Tuning a minibinder against a MIP18 family-like protein

Our target is a MIP18 family-like domain-containing protein from the Patescibacteria group, possibly just one domain of it.

Target sequence: MIMVTRAQIENVLKEIPDPEIGVSLWDLGLIYNIGIDKKGNVEILMTLTTVGCPLFEQIADPIRQEVGKLKGVNKVDIALTFEPPWTVDRMSQTAKAQLGFS

Starting binder: SNEAEIEYFFKTFLDLIRELRRRGGRNGEGFTEREIREMIEELERINPRMARIFRNIFRRVMRRRR

Backbone model:
Amino acid sequence: MIMVTRAQIENVLKEIPDPEIGVSLWDLGLIYNIGIDKKGNVEILMTLTTVGCPLFEQIADPIRQEVGKLKGVNKVDIALTFEPPWTVDRMSQTAKAQLGFS
Amino acid sequence: SNEAEIEYFFKTFLDLIRELRRRGGRNGEGFTEREIREMIEELERINPRMARIFRNIFRRVMRRRR
Repeated sequence: MIMVTRAQIENVLKEIPDPEIGVSLWDLGLIYNIGIDKKGNVEILMTLTTVGCPLFEQIADPIRQEVGKLKGVNKVDIALTFEPPWTVDRMSQTAKAQLGFS
Repeated sequence: SNEAEIEYFFKTFLDLIRELRRRGGRNGEGFTEREIREMIEELERINPRMARIFRNIFRRVMRRRR
């Protein structure tokens, strides 16, 4: 039985860049939660840096594609939330350095 | 504080870049472009490194709008 792990999904998300910024979705702190069930259904709860961003589909499509390639993944559902609102504090130290916050 | 001001610049920059891409083509882009340039110039005095990073992002976006 092949089961996808949270770590495998996290590693994929660390390689998918935000199309404008070029920093990964993971390092920007856009991923709020990852759920995996016994059948390999993956649910990703995520946000965007601002509420008015029309780019959700441009961000979600690569997630579905790349996470869906992992062995043990049956399907990938992506839910968008703005609660809690995203803040700069959610960014990794790496992202902050890449964007000049330090 | 500088942190709050820097967060404001980052969020404002992202909003303007995304607006610039949404507007694509001929109409309205001059105002948004000017706003981005002016914000980067102001940021240069406060955080030259971030200003350089924003300028690189801006140039990349402008090249893709053919």

Every structure and effect here comes from prediction rather than measurement, and real binding may differ.

We begin with F10->M/R60->V, using the starting binder as the reference. The binder's F10 rests against the target's W86, L99 and F101, while its R60 only grazes target E20 and I21. The pair is predicted to be severely damaging. The binder can no longer be placed reliably. A flexible methionine may be a poor substitute for a flat ring in this hydrophobic patch, though either mutation could be responsible.

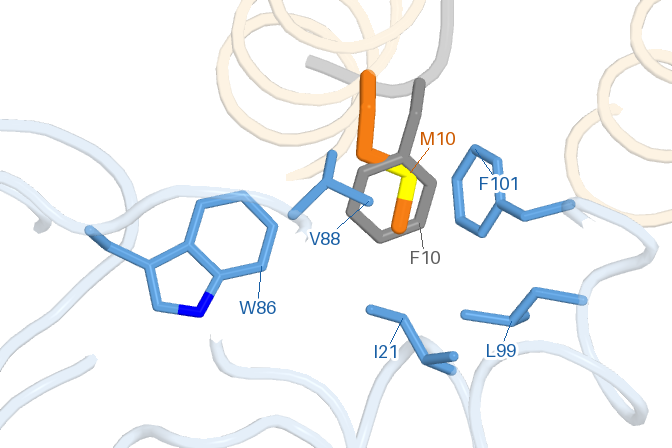
F10->M near target W86, L99 and F101, with the old side chain gray, the new one orange and target residues blue. In every panel, a dashed line is a polar contact in that particular model; the text goes by what most predictions agree on, which may be fewer bonds.

Round two tries I53->S/V61->T. The binder's I53 lies against target L99, and V61 skims target E20. The variant ranks about level with the reference, which stays. Serine keeps the L99 contact and hydrogen bonds to the backbone of target Q98, but threonine has no lasting partner, and the binder's R18 loses its salt bridge to target D18. Gains and losses may cancel.

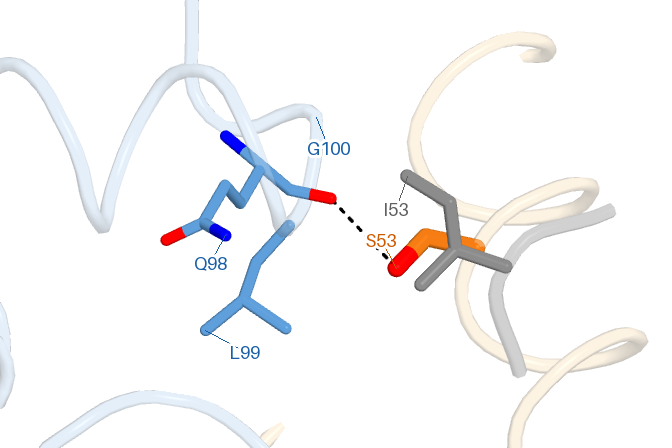
I53->S beside target Q98, L99 and G100.

Next comes K11->S/R21->L. The binder's K11 leans on target W86, and its R21 forms a salt bridge with target E20. The predicted effect is strongly negative. No trustworthy complex emerges. Serine probably cannot reach the tryptophan, and leucine offers the glutamate no polar partner, so either loss could matter.

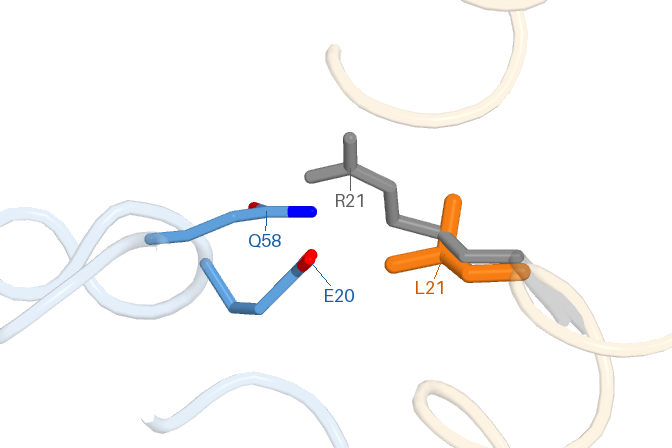
R21->L, overlaid on the reference pose, near target E20 and Q58.

Round four is F10->M/R18->A. F10 sits in the target's hydrophobic patch, while the binder's R18 pairs with target D18, hydrogen bonds to T49 and touches C53 and L55. This variant ranks far lower. Its position on the target is uncertain, and the methionine it shares with round one casts suspicion on losing the ring.

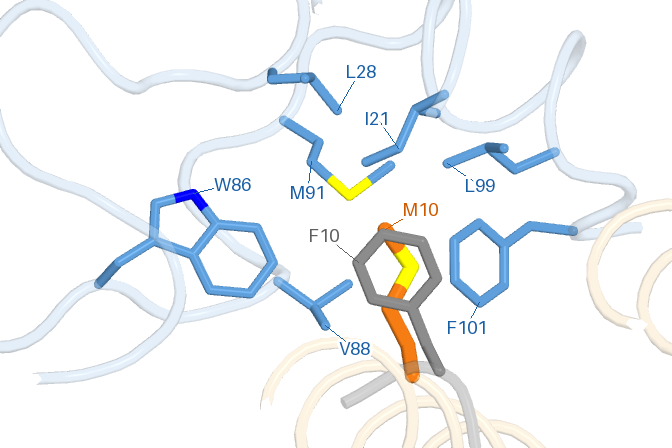
F10->M among target I21, W86, M91, L99 and F101.

Now take G24->A/I53->S. G24 is in a binder loop with no regular target partner, and I53 touches target L99. The combination is predicted to be advantageous and becomes the reference. Serine hydrogen bonds to the backbones of target Q98 and L99, and further along its helix, binder I57, V61 and R64 settle against target I21, E20 and P19. Alanine stays clear of the target. Since the same serine brought no gain in round two, either alanine helps, perhaps by stiffening the loop, or V61->T masked a benefit.

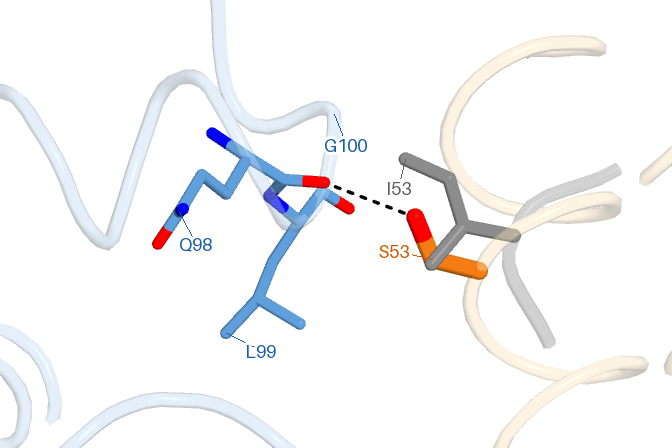
I53->S with target Q98, L99 and G100.

In round six we have E3->D/F10->L. The binder's E3 is near the like-charged target D89, and F10 belongs to the contact around target L99 and F101. The change is predicted to diminish binding sharply. No dependable pose is found. Leucine is hydrophobic too, so this site may specifically need an aromatic ring, although F10 has never been changed alone.

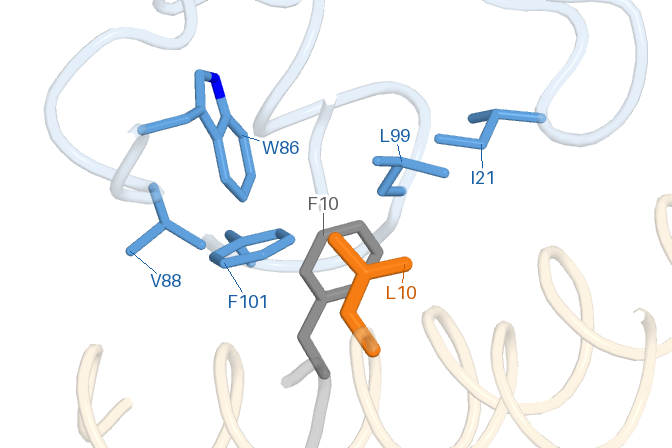
F10->L facing target W86, L99 and F101.

Round seven brings L14->D/R49->M. In this reference, the binder's L14 only brushes target T49 and W86, and its R49 brushes target A97, G100 and S102. The variant falls far below the reference. The prediction cannot settle on a complex. Putting a charge beside the tryptophan is plausibly costly, but the arginine may also matter more than its light contacts suggest.

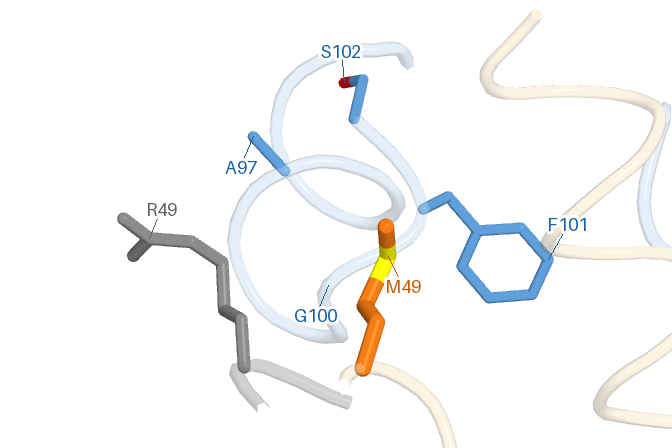
R49->M, overlaid on the reference pose, by target A97, G100 and S102.

Then we try S53->M/R60->N. Both binder residues hydrogen bond to the target's backbone, S53 at Q98 and L99, and R60 at E20 and I21. The predicted effect is heavily negative. The arrangement of the chains becomes unclear. Methionine cannot supply serine's hydroxyl, and asparagine has less reach than arginine, so both attachments may suffer.

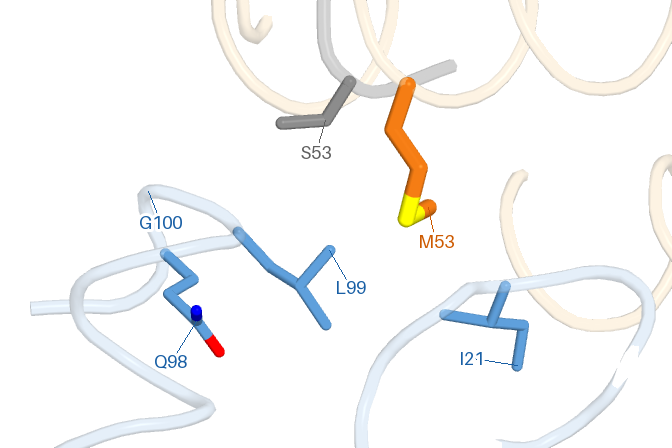
S53->M near target I21, Q98 and L99.

Round nine combines R18->A/F54->M. By now the binder's R18 makes only glancing contact with target T50 and V51, and its F54 has no consistent partner on the target. This design ranks higher and takes over as the reference. Alanine nestles against target T50, while methionine stays out of the interface. Binder K11 gains a hydrogen bond to the backbone of target T49, and L14 meets target I21. A small side chain may let the first helix sit closer, though F54->M could contribute. The result also points to F10->M as the trouble in round four.

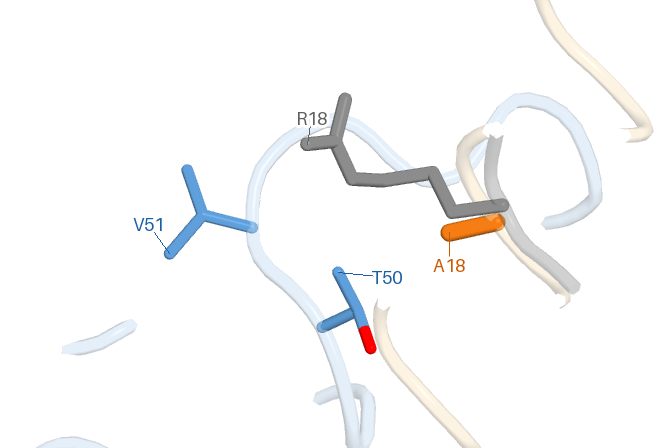
R18->A next to target T50 and V51.

The following round tests A18->R/N47->T. The binder's A18 touches target T50, and its N47 hydrogen bonds to the backbone of target G100. The pair is predicted to be very damaging. Yet arginine makes a salt bridge to target E20, hydrogen bonds to T49 and T50, and touches C53. Meanwhile threonine hardly reaches G100, binder K11 loses its backbone bond, and L14 leaves target W86. Attractive local contacts may come at the expense of the fit along the helix.

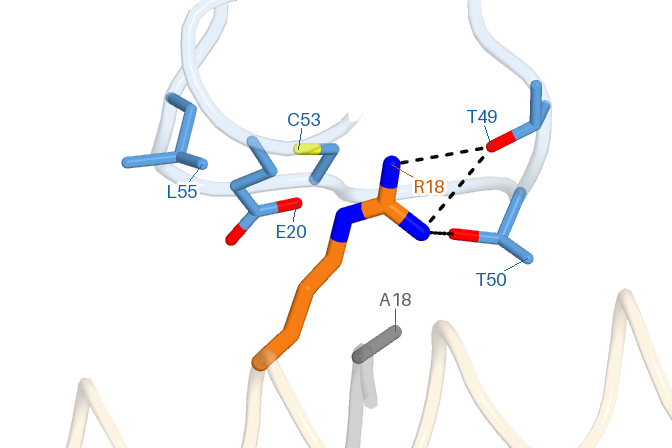
A18->R among target E20, T49, T50 and C53.

Round eleven is M50->I/R60->N. The binder's M50 covers target G100 and F101, and R60 bonds to the backbone at target E20 and I21. These mutations are predicted to be tolerated, with no clear gain, so we keep the reference. Isoleucine covers the same residues and asparagine retains the E20 bond, though binder N47 loses its bond to G100. Preserving the kind of contact seems sufficient here, which makes S53->M the likelier problem in round eight.

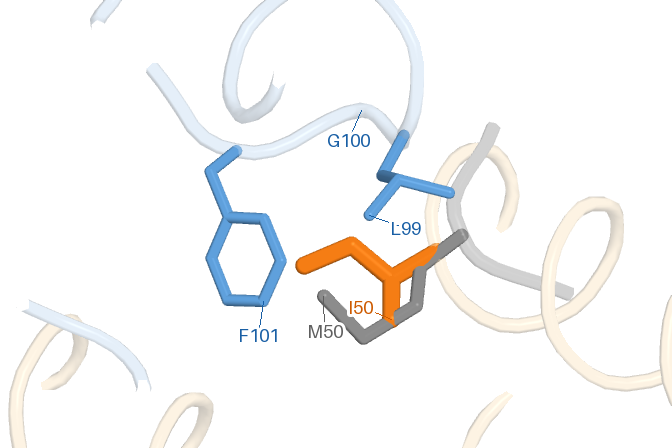
M50->I against target L99, G100 and F101.

We turn to E41->R/V61->L. The binder's E41, on its second helix, has no stable target contact, and V61 rests on target E20. The ranking is essentially unchanged, and so is the reference. Leucine holds the same contact, arginine finds none, and binder R22 picks up target P54. The charge reversal probably matters little because it lies outside the interface.

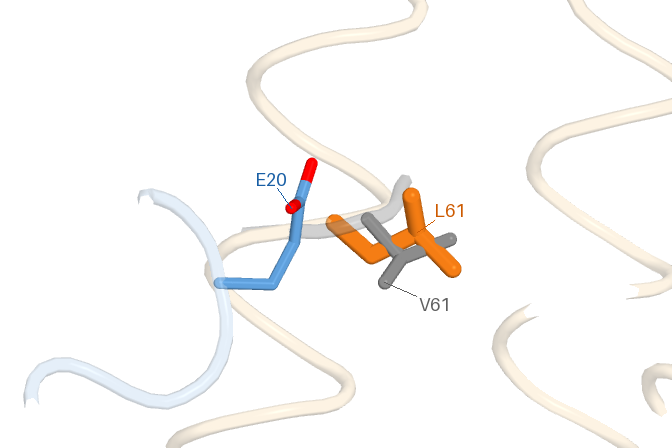
V61->L beside target E20.

Round thirteen pairs N27->P/S53->V. N27 sits in a binder loop without engaging the target, while S53 bonds to the backbone of target Q98 and L99. Predicted binding drops steeply. There is no reliable pose to inspect. Valine lacks the hydroxyl, but the starting design managed with isoleucine there, so that may not be the whole story. Proline could also distort the loop.

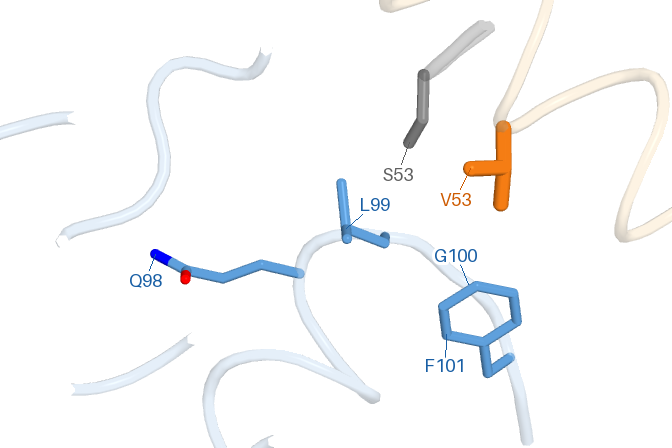
S53->V near target Q98, L99 and F101.

Next is L14->F/R49->M. The binder's L14 now fits against target I21, T49 and W86, while its R49 lightly touches the target around G100. The variant ranks much lower. Its placement is unresolved. A ring may crowd the space that leucine fills, but R49->M also appeared in round seven and could account for both results.

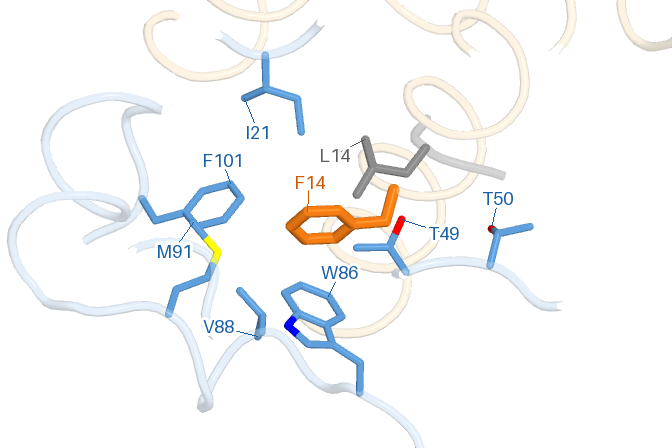
L14->F among target I21, T49 and W86.

Round fifteen makes E7->D/R64->Q. The binder's E7 touches target V88 and F101, close to the like-charged D89. Its R64 forms a salt bridge with target E20 and a hydrogen bond with Q58. The predicted effect is decidedly negative. Aspartate loses F101 while remaining near D89, and glutamine only skims target P19 and E20. Shortening both side chains seems to give up useful contacts without relieving the repulsion.

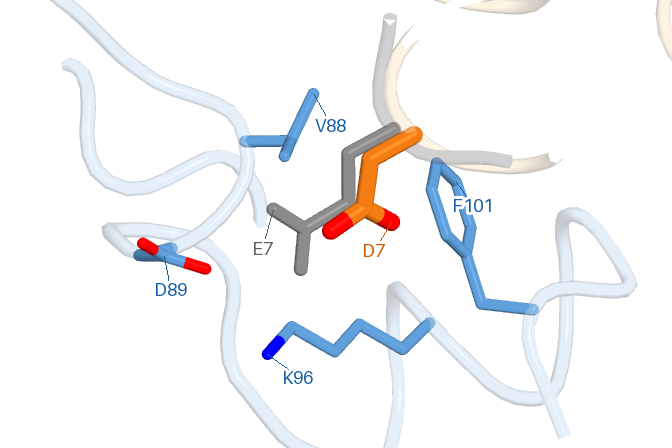
E7->D near target V88, D89 and F101.

Now consider E7->D/L14->A. Again, the binder's E7 lies against target V88 and F101, and L14 against target I21, T49 and W86. This is predicted to be highly damaging. No convincing complex forms. Alanine would probably leave a gap, and aspartate may add its own cost. Charged, larger and smaller replacements for L14 have all fared badly, but always alongside another suspect mutation.

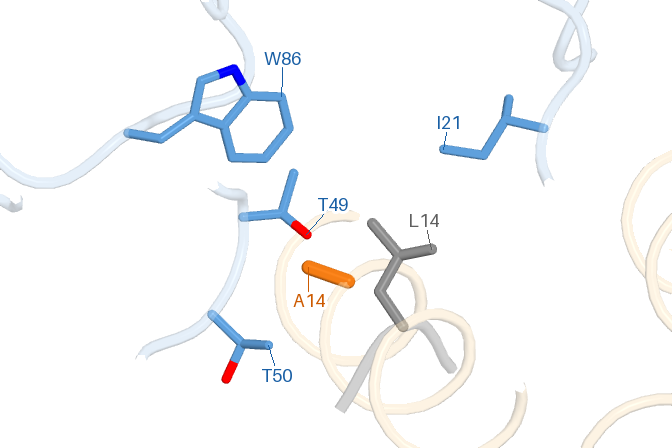
L14->A facing target I21, T49 and W86.

Round seventeen tries I6->E/R21->H. The binder's I6 touches target F101, and its R21 forms a salt bridge with target E20 while lying along P54 and L55. The pair is predicted to boost binding substantially and becomes the reference. Glutamate keeps the F101 contact and hydrogen bonds to both the side chain and backbone of target S102. Histidine hydrogen bonds to E20 and stays against P54 and L55. Elsewhere, binder N2 bonds to target S102, F10 reaches M91, and A18 reaches C53. Both new side chains combine packing with hydrogen bonding, which may secure both ends of the first helix, but we cannot divide the credit.

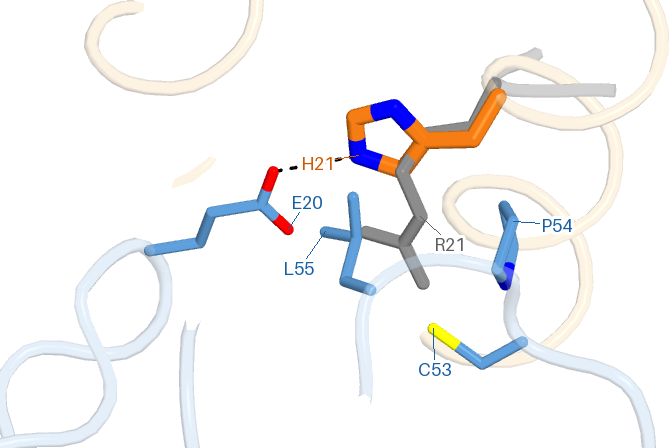
R21->H with target E20, C53, P54 and L55.

That design is the best overall. It carries I6->E/R18->A/R21->H/G24->A/I53->S/F54->M, ranks far above the start, and has a confidently predicted interface.

Final binder: SNEAEEEYFFKTFLDLIAELHRRAGRNGEGFTEREIREMIEELERINPRMARSMRNIFRRVMRRRR

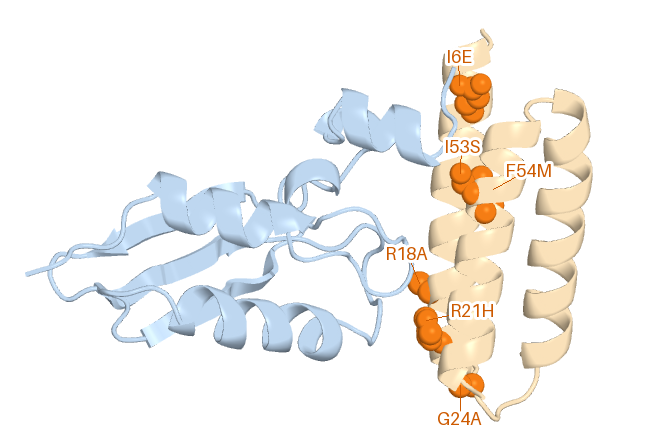
The final complex, with the target pale blue, the binder pale orange and side chains that differ from the start as orange spheres.

So what does this target want? Bearing in mind that every mutation came paired, the predictions favor a hydrophobic center on the binder's first helix: phenylalanine at 10 against target M91, L99 and F101, and leucine at 14 against target I21, T49 and W86. Around it they favor glutamate at 6 for target S102, E7 against V88, K11 reaching W86 and the T49 backbone, a small residue at 18, and histidine at 21 to bond with E20 while covering P54 and L55.

On the binder's third helix, they favor methionine or isoleucine at 50 over target G100 and F101, serine at 53 for the L99 backbone, arginine or asparagine at 60 for the E20 backbone, and valine or leucine at 61. The arginines at 49 and 64 are safest kept. The predictions argue against losing the ring at 10, changing the size or charge at 14, shortening E7, restoring arginine at 18, or trading serine at 53 for methionine or valine. They favor side chains that preserve the fit of the whole helix, even at the price of an appealing salt bridge.